# Editing a minibinder against SirA

The binder covers a surface of SirA, a sporulation inhibitor of replication from Bacillaceae, made of helices and the loops between them. An acidic patch lies toward one end, a largely hydrophobic stretch crosses the middle, and a loop exposes its backbone alongside.

Target sequence: MVLIKDAYFDCFLYEDSSLAHYIHHLLEEKKVSLEDDISKLNFDLANHQQVAEMITTNVLGINKVRVYSLKMNQRDFVFIFALSEEEAIQLYEKTFHQKPLNCHESLLDFEFYRGMEVVSFRDRRMEFGCFPAIAGYFSRER

Starting binder, 81 residues: MLTVEISFRGGRYVYVFRDSSGSVERGEARSPREALRRFLAALRASRRRAGDDRPLTPEELVVISEIFLAYLRLARRRARR

Modelled complex:
């Protein structure tokens, strides 16, 4: 069983802007409560234009910076925090003077070891003051 | 009124779509794109059953789609805990 409050807090934790704003809208309109089962999250409720405006304006202030994996060569990857794939590629080219072999959005909740602790890209992103920025480097062992 | 239950099991999205008329669609989707396609079809059918023959605007479709895809991400995250 998933309560609306669980889904709402999860949206903030994982920065799912569209769903967070939709739940926020339904709460403000008193169409649902935090203690309702998530099945009450009805997809034909509400004013979709108003919700679209809230998402575009980003009234909840949800962080839009994503993490992108850019393939450098057969084994090596760089991860870049950026607002878009285009921005990530631009930083890559500026830094390495070459085009990446590919670029795709990766998961902010991906975890890796840093010394003895486990850290996600979401945690690491909080350590940066400006973007775009290089989040880290990884090599596949074969 | 279309309610959605999603879980992620065995690499697949297991869904149940229910509407207020009592109509139920159950199934599995291998990808978020497939799940979205099934959902939008179910949503359109539910609206027709309720007598709402107004087509959704492109803006409404984008918003509804983004919300549904976020719900799929929620379901997948909960399956990994």
């Amino acid at each position: 069983m998933v309560l609306i409050k669980d889904a709402y807090f999860d949206c903030f934790l994982y920065e799912d802007s569209s769903l967070a704003h939709y739940i926020h809208h339904l709460l403000e309109e008193k169409k649902v409560s935090l203690e309702d089962d998530i099945s009450k999250l009805n997809f034909d409720l509400a004013n979709h234009q108003q919700v679209a405006e809230m998402i575009t304006t980003n009234v909840l202030g949800i962080n839009k910076v994503r993490v992108y994996s850019l393939k450098m060569n057969q084994r090596d990857f760089v991860f870049i925090f950026a607002l878009s794939e285009e921005e990530a590629i631009q930083l890559y080219e500026k830094t390495f003077h070459q085009k990446p072999l590919n670029c795709h959005e990766s998961l902010l909740d991906f975890e890796f070891y840093r010394g003895m602790e486990v850290v996600s890209f979401r945690d690491r992103r909080m350590e940066f003051g400006c973007f775009p920025a290089i989040a880290g480097y990884f090599s596949r062992e074969r | 009124m279309l309610t959605v239950e999603i879980s992620f099991r065995g690499g697949r999205y297991v869904y149940v779509f229910r509407d207020s008329s009592g109509s139920v669609e159950r199934g599995e989707a291998r990808s978020p794109r497939e799940a979205l396609r099934r959902f939008l079809a179910a949503l359109r059918a539910s609206r027709r059953r309720a007598g709402d023959d107004r087509p959704l605007t492109p803006e409404e479709l984008v918003v509804i789609s983004e919300i549904f895809l976020a719900y799929l991400r929620l379901a997948r995250r909960r399956a990994r805990r």

The binder's second helix runs from SirA's A52, past L19 and F43, to the acidic D10 and D16. Its first strand lies against the loop carrying F43. All structures and binding effects described here are computed, not measured.

## L to A at position 43

The binder's L43, in the first helix, makes no steady contact with SirA. With alanine there, predicted affinity rises, and this candidate becomes the running best. A43 makes no steady contact either, so the contacts leave the gain unexplained.

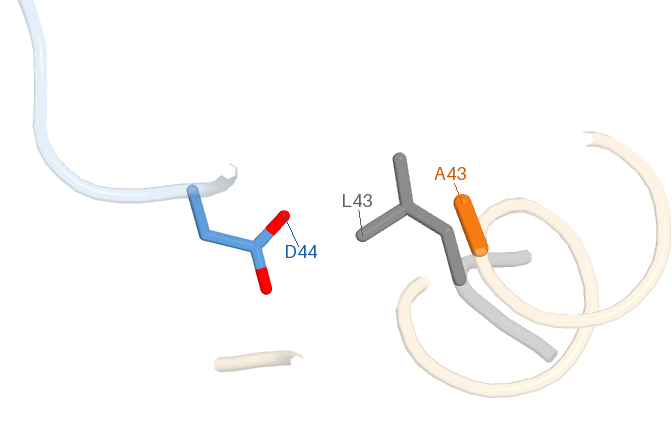
L to A at position 43 near SirA's D44, with the old side chain gray, the new one orange and target residues blue. Dashes in these pictures mark polar contacts in a single prediction; only those that persist from model to model count as bonds in the text.

## F to I at position 39, E to G at 60, A to Q at 70, R to P at 77

The binder's F39 rests on SirA's F43, E60 on H48, and A70 on D16 and L19. Its R77 forms salt bridges with the target's D10 and D16 and leans on Y14.

The calculation strongly disfavors this candidate and cannot place it reliably. Proline removes a positive charge and, like glycine, tends to destabilize helices, but no edit can be blamed individually.

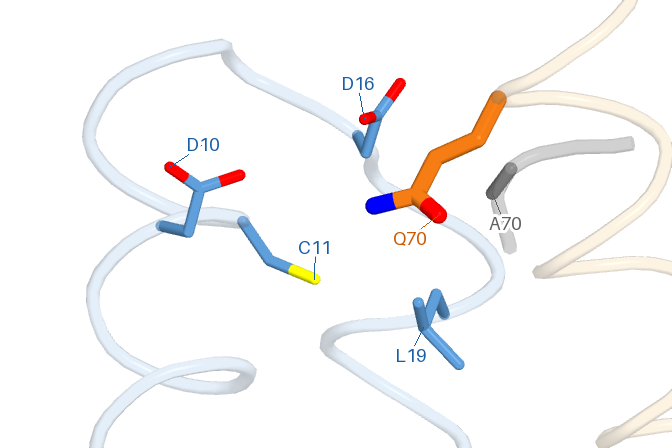
A to Q at position 70, overlaid on the earlier pose beside SirA's D10, D16 and L19.

## L to F at position 2

In the first strand, the binder's L2 makes backbone hydrogen bonds to SirA's F43 and D44. Phenylalanine comes out ahead in the prediction and is carried forward.

F2 keeps the bond to the target's F43, trades the D44 bond for one to N42, and lies against F43 and D44. The broader ring probably covers this loop better.

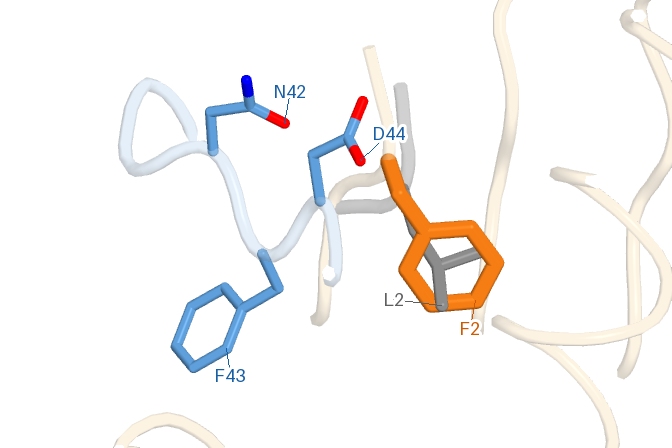
L to F at position 2, with SirA's N42, F43 and D44.

## V to A at position 4

Further along that strand, the binder's V4 touches SirA's F43. Predicted affinity falls sharply with alanine, so valine stays.

A4 has no steady contact, the pose shifts, and the binder's F2 loses its packing against the target's F43. Valine's branched side chain seems to brace the strand in this design.

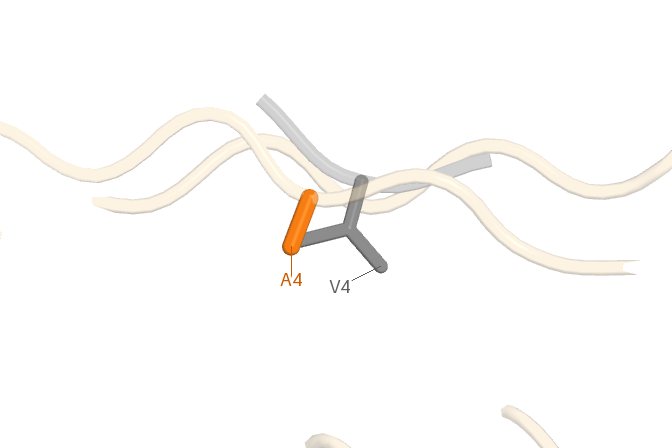
V to A at position 4, with the old binder overlaid on the new pose.

## V to T at position 63

The binder's V63, in the second helix, meets SirA's A52 and I55. Threonine is expected to hurt and is set aside.

T63 keeps A52 but loses I55, and the binder's first helix loses contact with the target's L45. A hydroxyl replacing a methyl may suit this nonpolar spot less well in the present arrangement.

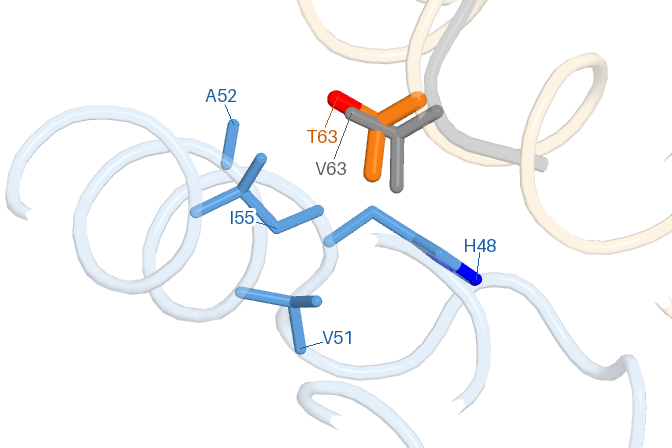
V to T at position 63, with SirA's H48, V51, A52 and I55.

## F to V at position 39, E to D at 59, E to L at 60, I to K at 64

The binder's F39 and I64 both touch SirA's F43 and L45, with I64 also reaching H48. Its E59 meets the target's A52, while E60 grazes N47 and H48.

This candidate finishes far behind in the prediction, with no trustworthy binding mode. Shrinking one hydrophobic side chain and charging another could spoil the central packing, though the edits are not separated.

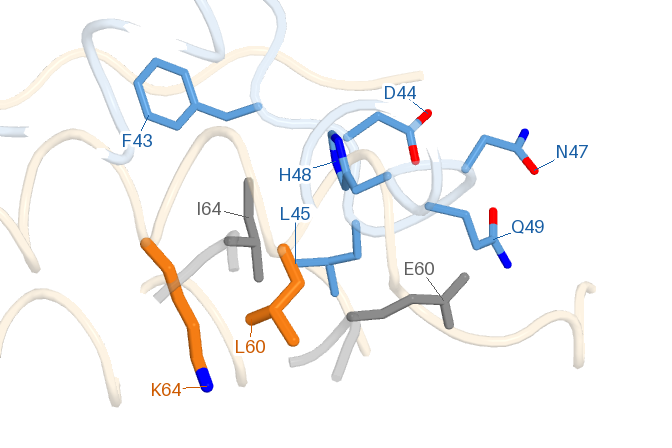
I to K at position 64 and E to L at 60, overlaid on the earlier pose near SirA's F43, L45 and H48.

## F to L at position 2, V to A at 4

The binder's F2 lies along SirA's N42 to D44, and V4 touches the target's F43. Predicted binding is greatly reduced, and the running best stands.

L2 retains only the backbone pairing with F43, which A4 merely brushes. Less hydrophobic cover on that ring is the likely cost.

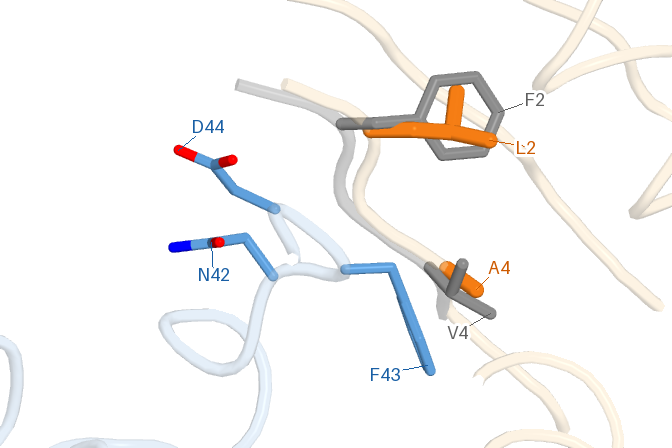
F to L at position 2 and V to A at 4, with SirA's N42, F43 and D44.

## F to L at position 2, V to A at 4, L to V at 56, L to F at 74

The same strand edits now come with two others. The binder's loop residue L56 touches SirA's L45, and L74, in the second helix, touches A7 and D10. The calculation favors this candidate, and all four edits enter the running best.

The binder's F74 extends to the target's V2 and D6, V56 adds A46, and A4 now rests against F43. The binder's R47 also gains a salt bridge with SirA's D44. Since the strand edits alone are strongly disfavored, the gain depends on position 56, 74 or both, plausibly through wider surface coverage.

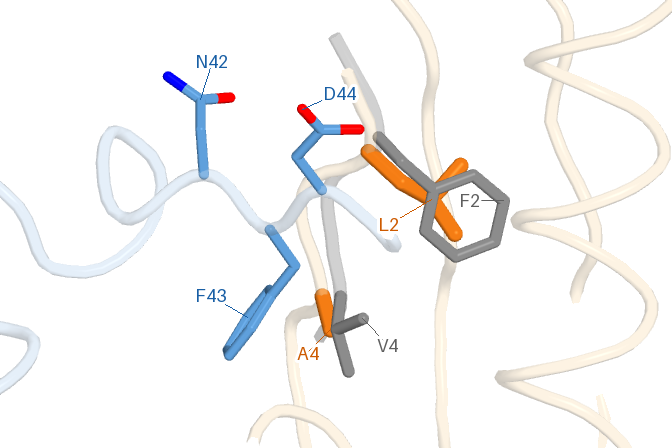
F to L at position 2 and V to A at 4 in this candidate, beside SirA's N42, F43 and D44.

## A to L at position 43

The binder's A43 now touches SirA's L45. Restoring leucine leaves predicted binding essentially unchanged, so alanine remains.

L43 meets the target's D44 instead. The binder's L2 gains a hydrogen bond to SirA's N42, while R47 and V56 lose L45, and these shifts may cancel.

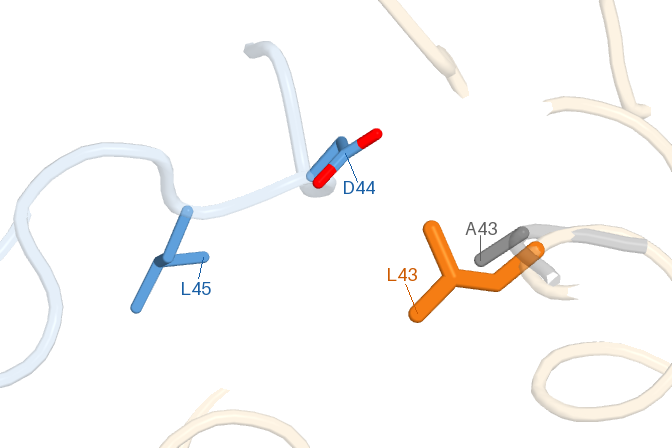
A to L at position 43, with SirA's D44 and L45.

## E to D at position 5, A to R at 43, R to H at 44, F to Y at 74

The binder's E5 touches SirA's S39, A43 and R44 touch L45, and F74 covers V2, D6, A7 and D10. Predicted affinity holds about level, and the edits are not kept.

The binder's D5 and H44 have no steady partners, but R43 hydrogen-bonds to the backbone of the target's F43 and D44. Y74 keeps phenylalanine's contacts, suggesting that either ring fits.

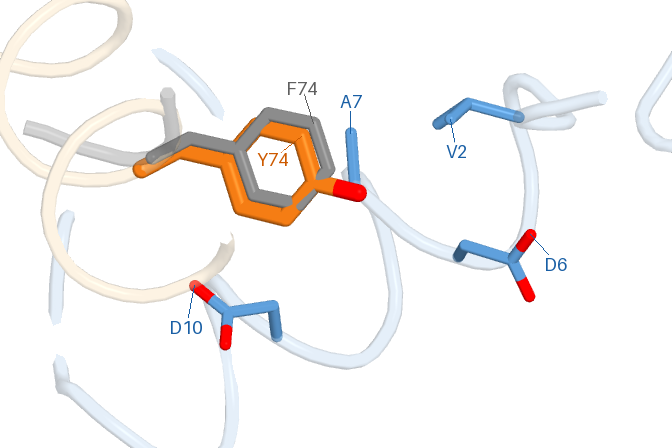
F to Y at position 74, with SirA's V2, D6, A7 and D10.

## E to A at position 66

In the second helix, the binder's E66 makes a backbone hydrogen bond to SirA's S18. Alanine is expected to hurt badly, so glutamate stays.

A66 only skims S18, and the binder's R47 loses its salt bridge to the target's D44. Alanine has the same backbone, so glutamate may act indirectly by positioning the helix.

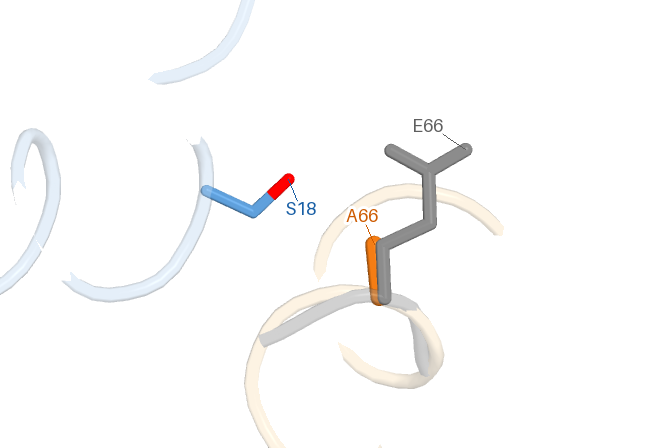
E to A at position 66, with SirA's S18.

## Y to L at position 71

The binder's Y71 nestles among SirA's L19, I38, L41 and F43. Leucine comes out behind in the prediction and is dropped.

L71 keeps L41 and F43 but loses L19 and I38. It is probably too short to span this hydrophobic patch.

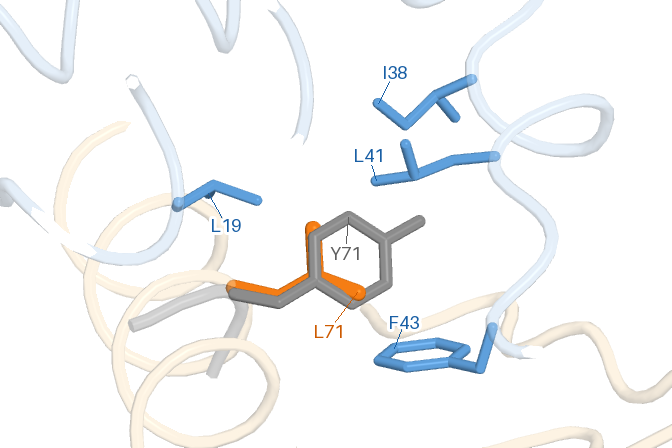
Y to L at position 71, with SirA's L19, I38, L41 and F43.

## T to V at position 3, R to Y at 54

The binder's T3 touches SirA's N42, while its loop residue R54 forms a salt bridge with D44 and a hydrogen bond with N47. Predicted affinity drops steeply, leaving the running best in place.

No dependable pose emerges. Losing arginine's charge beside the target's D44 is a plausible cause, but threonine's hydroxyl goes too.

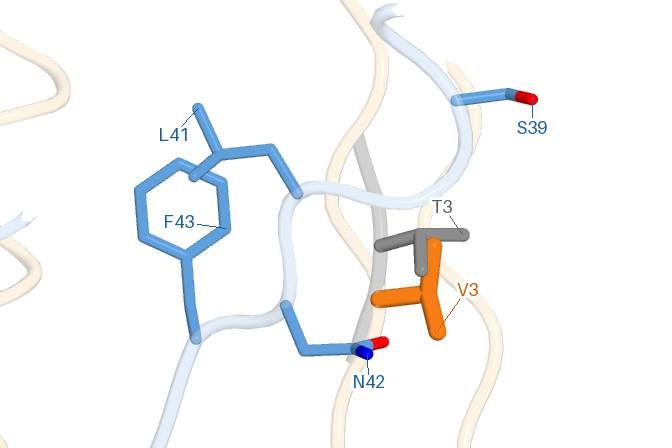
T to V at position 3, overlaid on the earlier pose near SirA's S39, N42 and F43.

## E to H at position 66, R to E at 77

The binder's E66 bonds to SirA's S18, and R77 engages D10, D16 and Y14. This pair is heavily disfavored by the calculation and is discarded.

The binder's placement becomes uncertain. Glutamate at 77 would face two aspartates and likely be repelled, although the edit at 66 may also contribute.

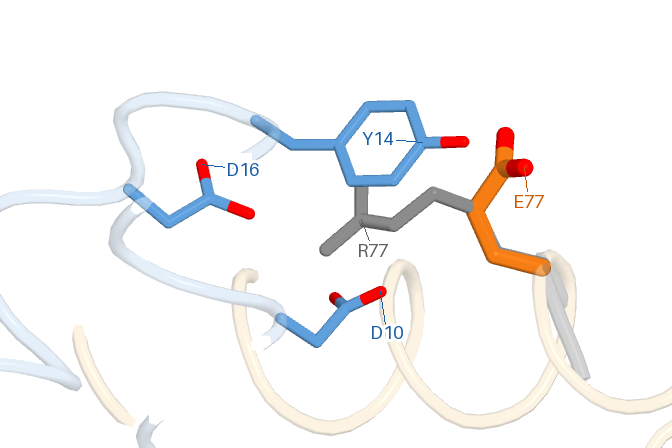
R to E at position 77, overlaid on the earlier pose with SirA's D10, Y14 and D16.

## A to L at position 43, V to T at 63

The binder's A43 touches SirA's L45, and V63 now meets H48 and A52. Predicted binding is improved, making this candidate the running best.

The binder's L43 meets the target's D44, T63 keeps A52, and E59 gains A52. Leucine alone is neutral in this background, so threonine appears to tip the balance, despite its predicted cost in an earlier design. The contacts do not clearly explain the reversal.

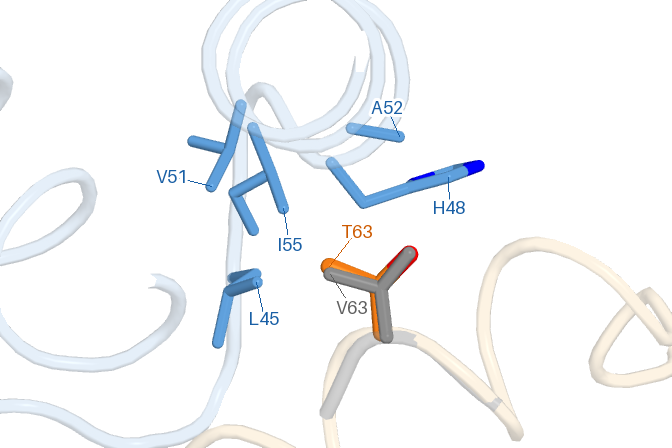
V to T at position 63, with SirA's L45, H48, A52 and I55.

## E to R at position 5, F to L at 8, A to G at 50, Y to L at 71

The binder's E5 touches SirA's S39, and Y71 touches L19, I38 and F43; F8 and A50 have no steady target contacts. Predicted affinity falls a long way, and none of these edits is kept.

The binder's R5 loses S39, L71 retains only L19, and L8 and G50 remain unengaged. Losing tyrosine probably contributes, as it does alone, while the other edits might disturb the interface or fold.

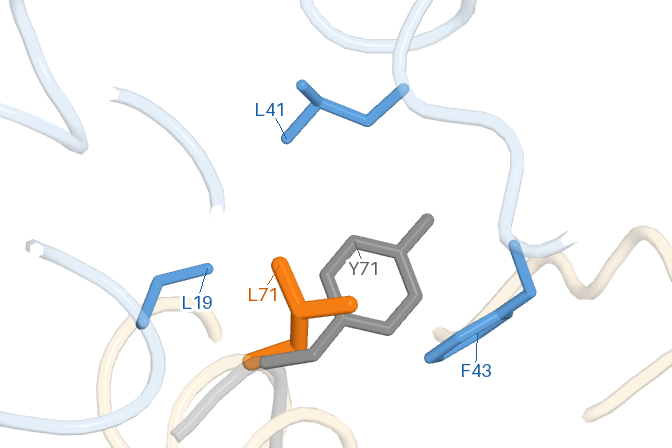
Y to L at position 71, with the old binder overlaid on the new pose beside SirA's L19, L41 and F43.

## The overall best and what SirA wants

The overall best is the candidate combining L43 with T63. It comes out far ahead of the start in the prediction, with a confidently modelled interface. Its net edits are V to A at position 4, L to V at 56, V to T at 63 and L to F at 74.

Final binder: MLTAEISFRGGRYVYVFRDSSGSVERGEARSPREALRRFLAALRASRRRAGDDRPVTPEELVTISEIFLAYLRFARRRARR

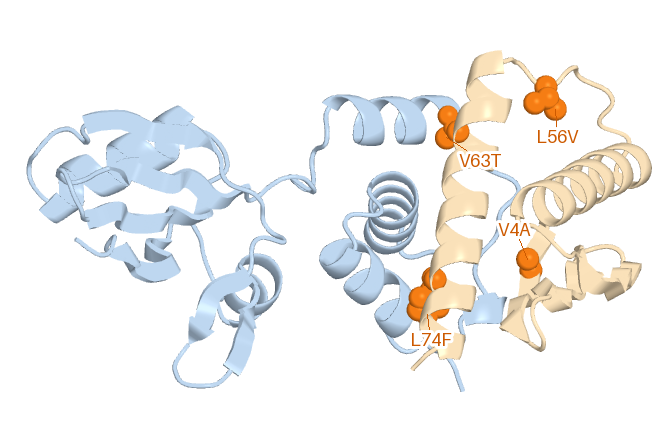
The final complex, with SirA pale blue, the binder pale orange and side chains that differ from the start as orange spheres.

The predictions favor a hydrophobic center, with binder residues F39, I64, I67 and Y71 covering SirA's L19, F43 and L45. Tyrosine is preferred over leucine at 71, and glutamate over alanine at 66, beside the target's S18. The binder's first strand keeps its backbone pairing with SirA's F43.

Favored designs also place an aromatic ring at 74, arginines at 73 and 77 against the target's D10 and D16 patch, and arginine near D44. These preferences rest on contacts and grouped edits, so they are less certain.

The calculations argue against candidates that put charge into the hydrophobic center, acid opposite the aspartates, or proline and glycine into the helices. Binder positions 2, 4, 43 and 63 depend on context: alanine at 4, notably, is favored only alongside the edits at 56 and 74.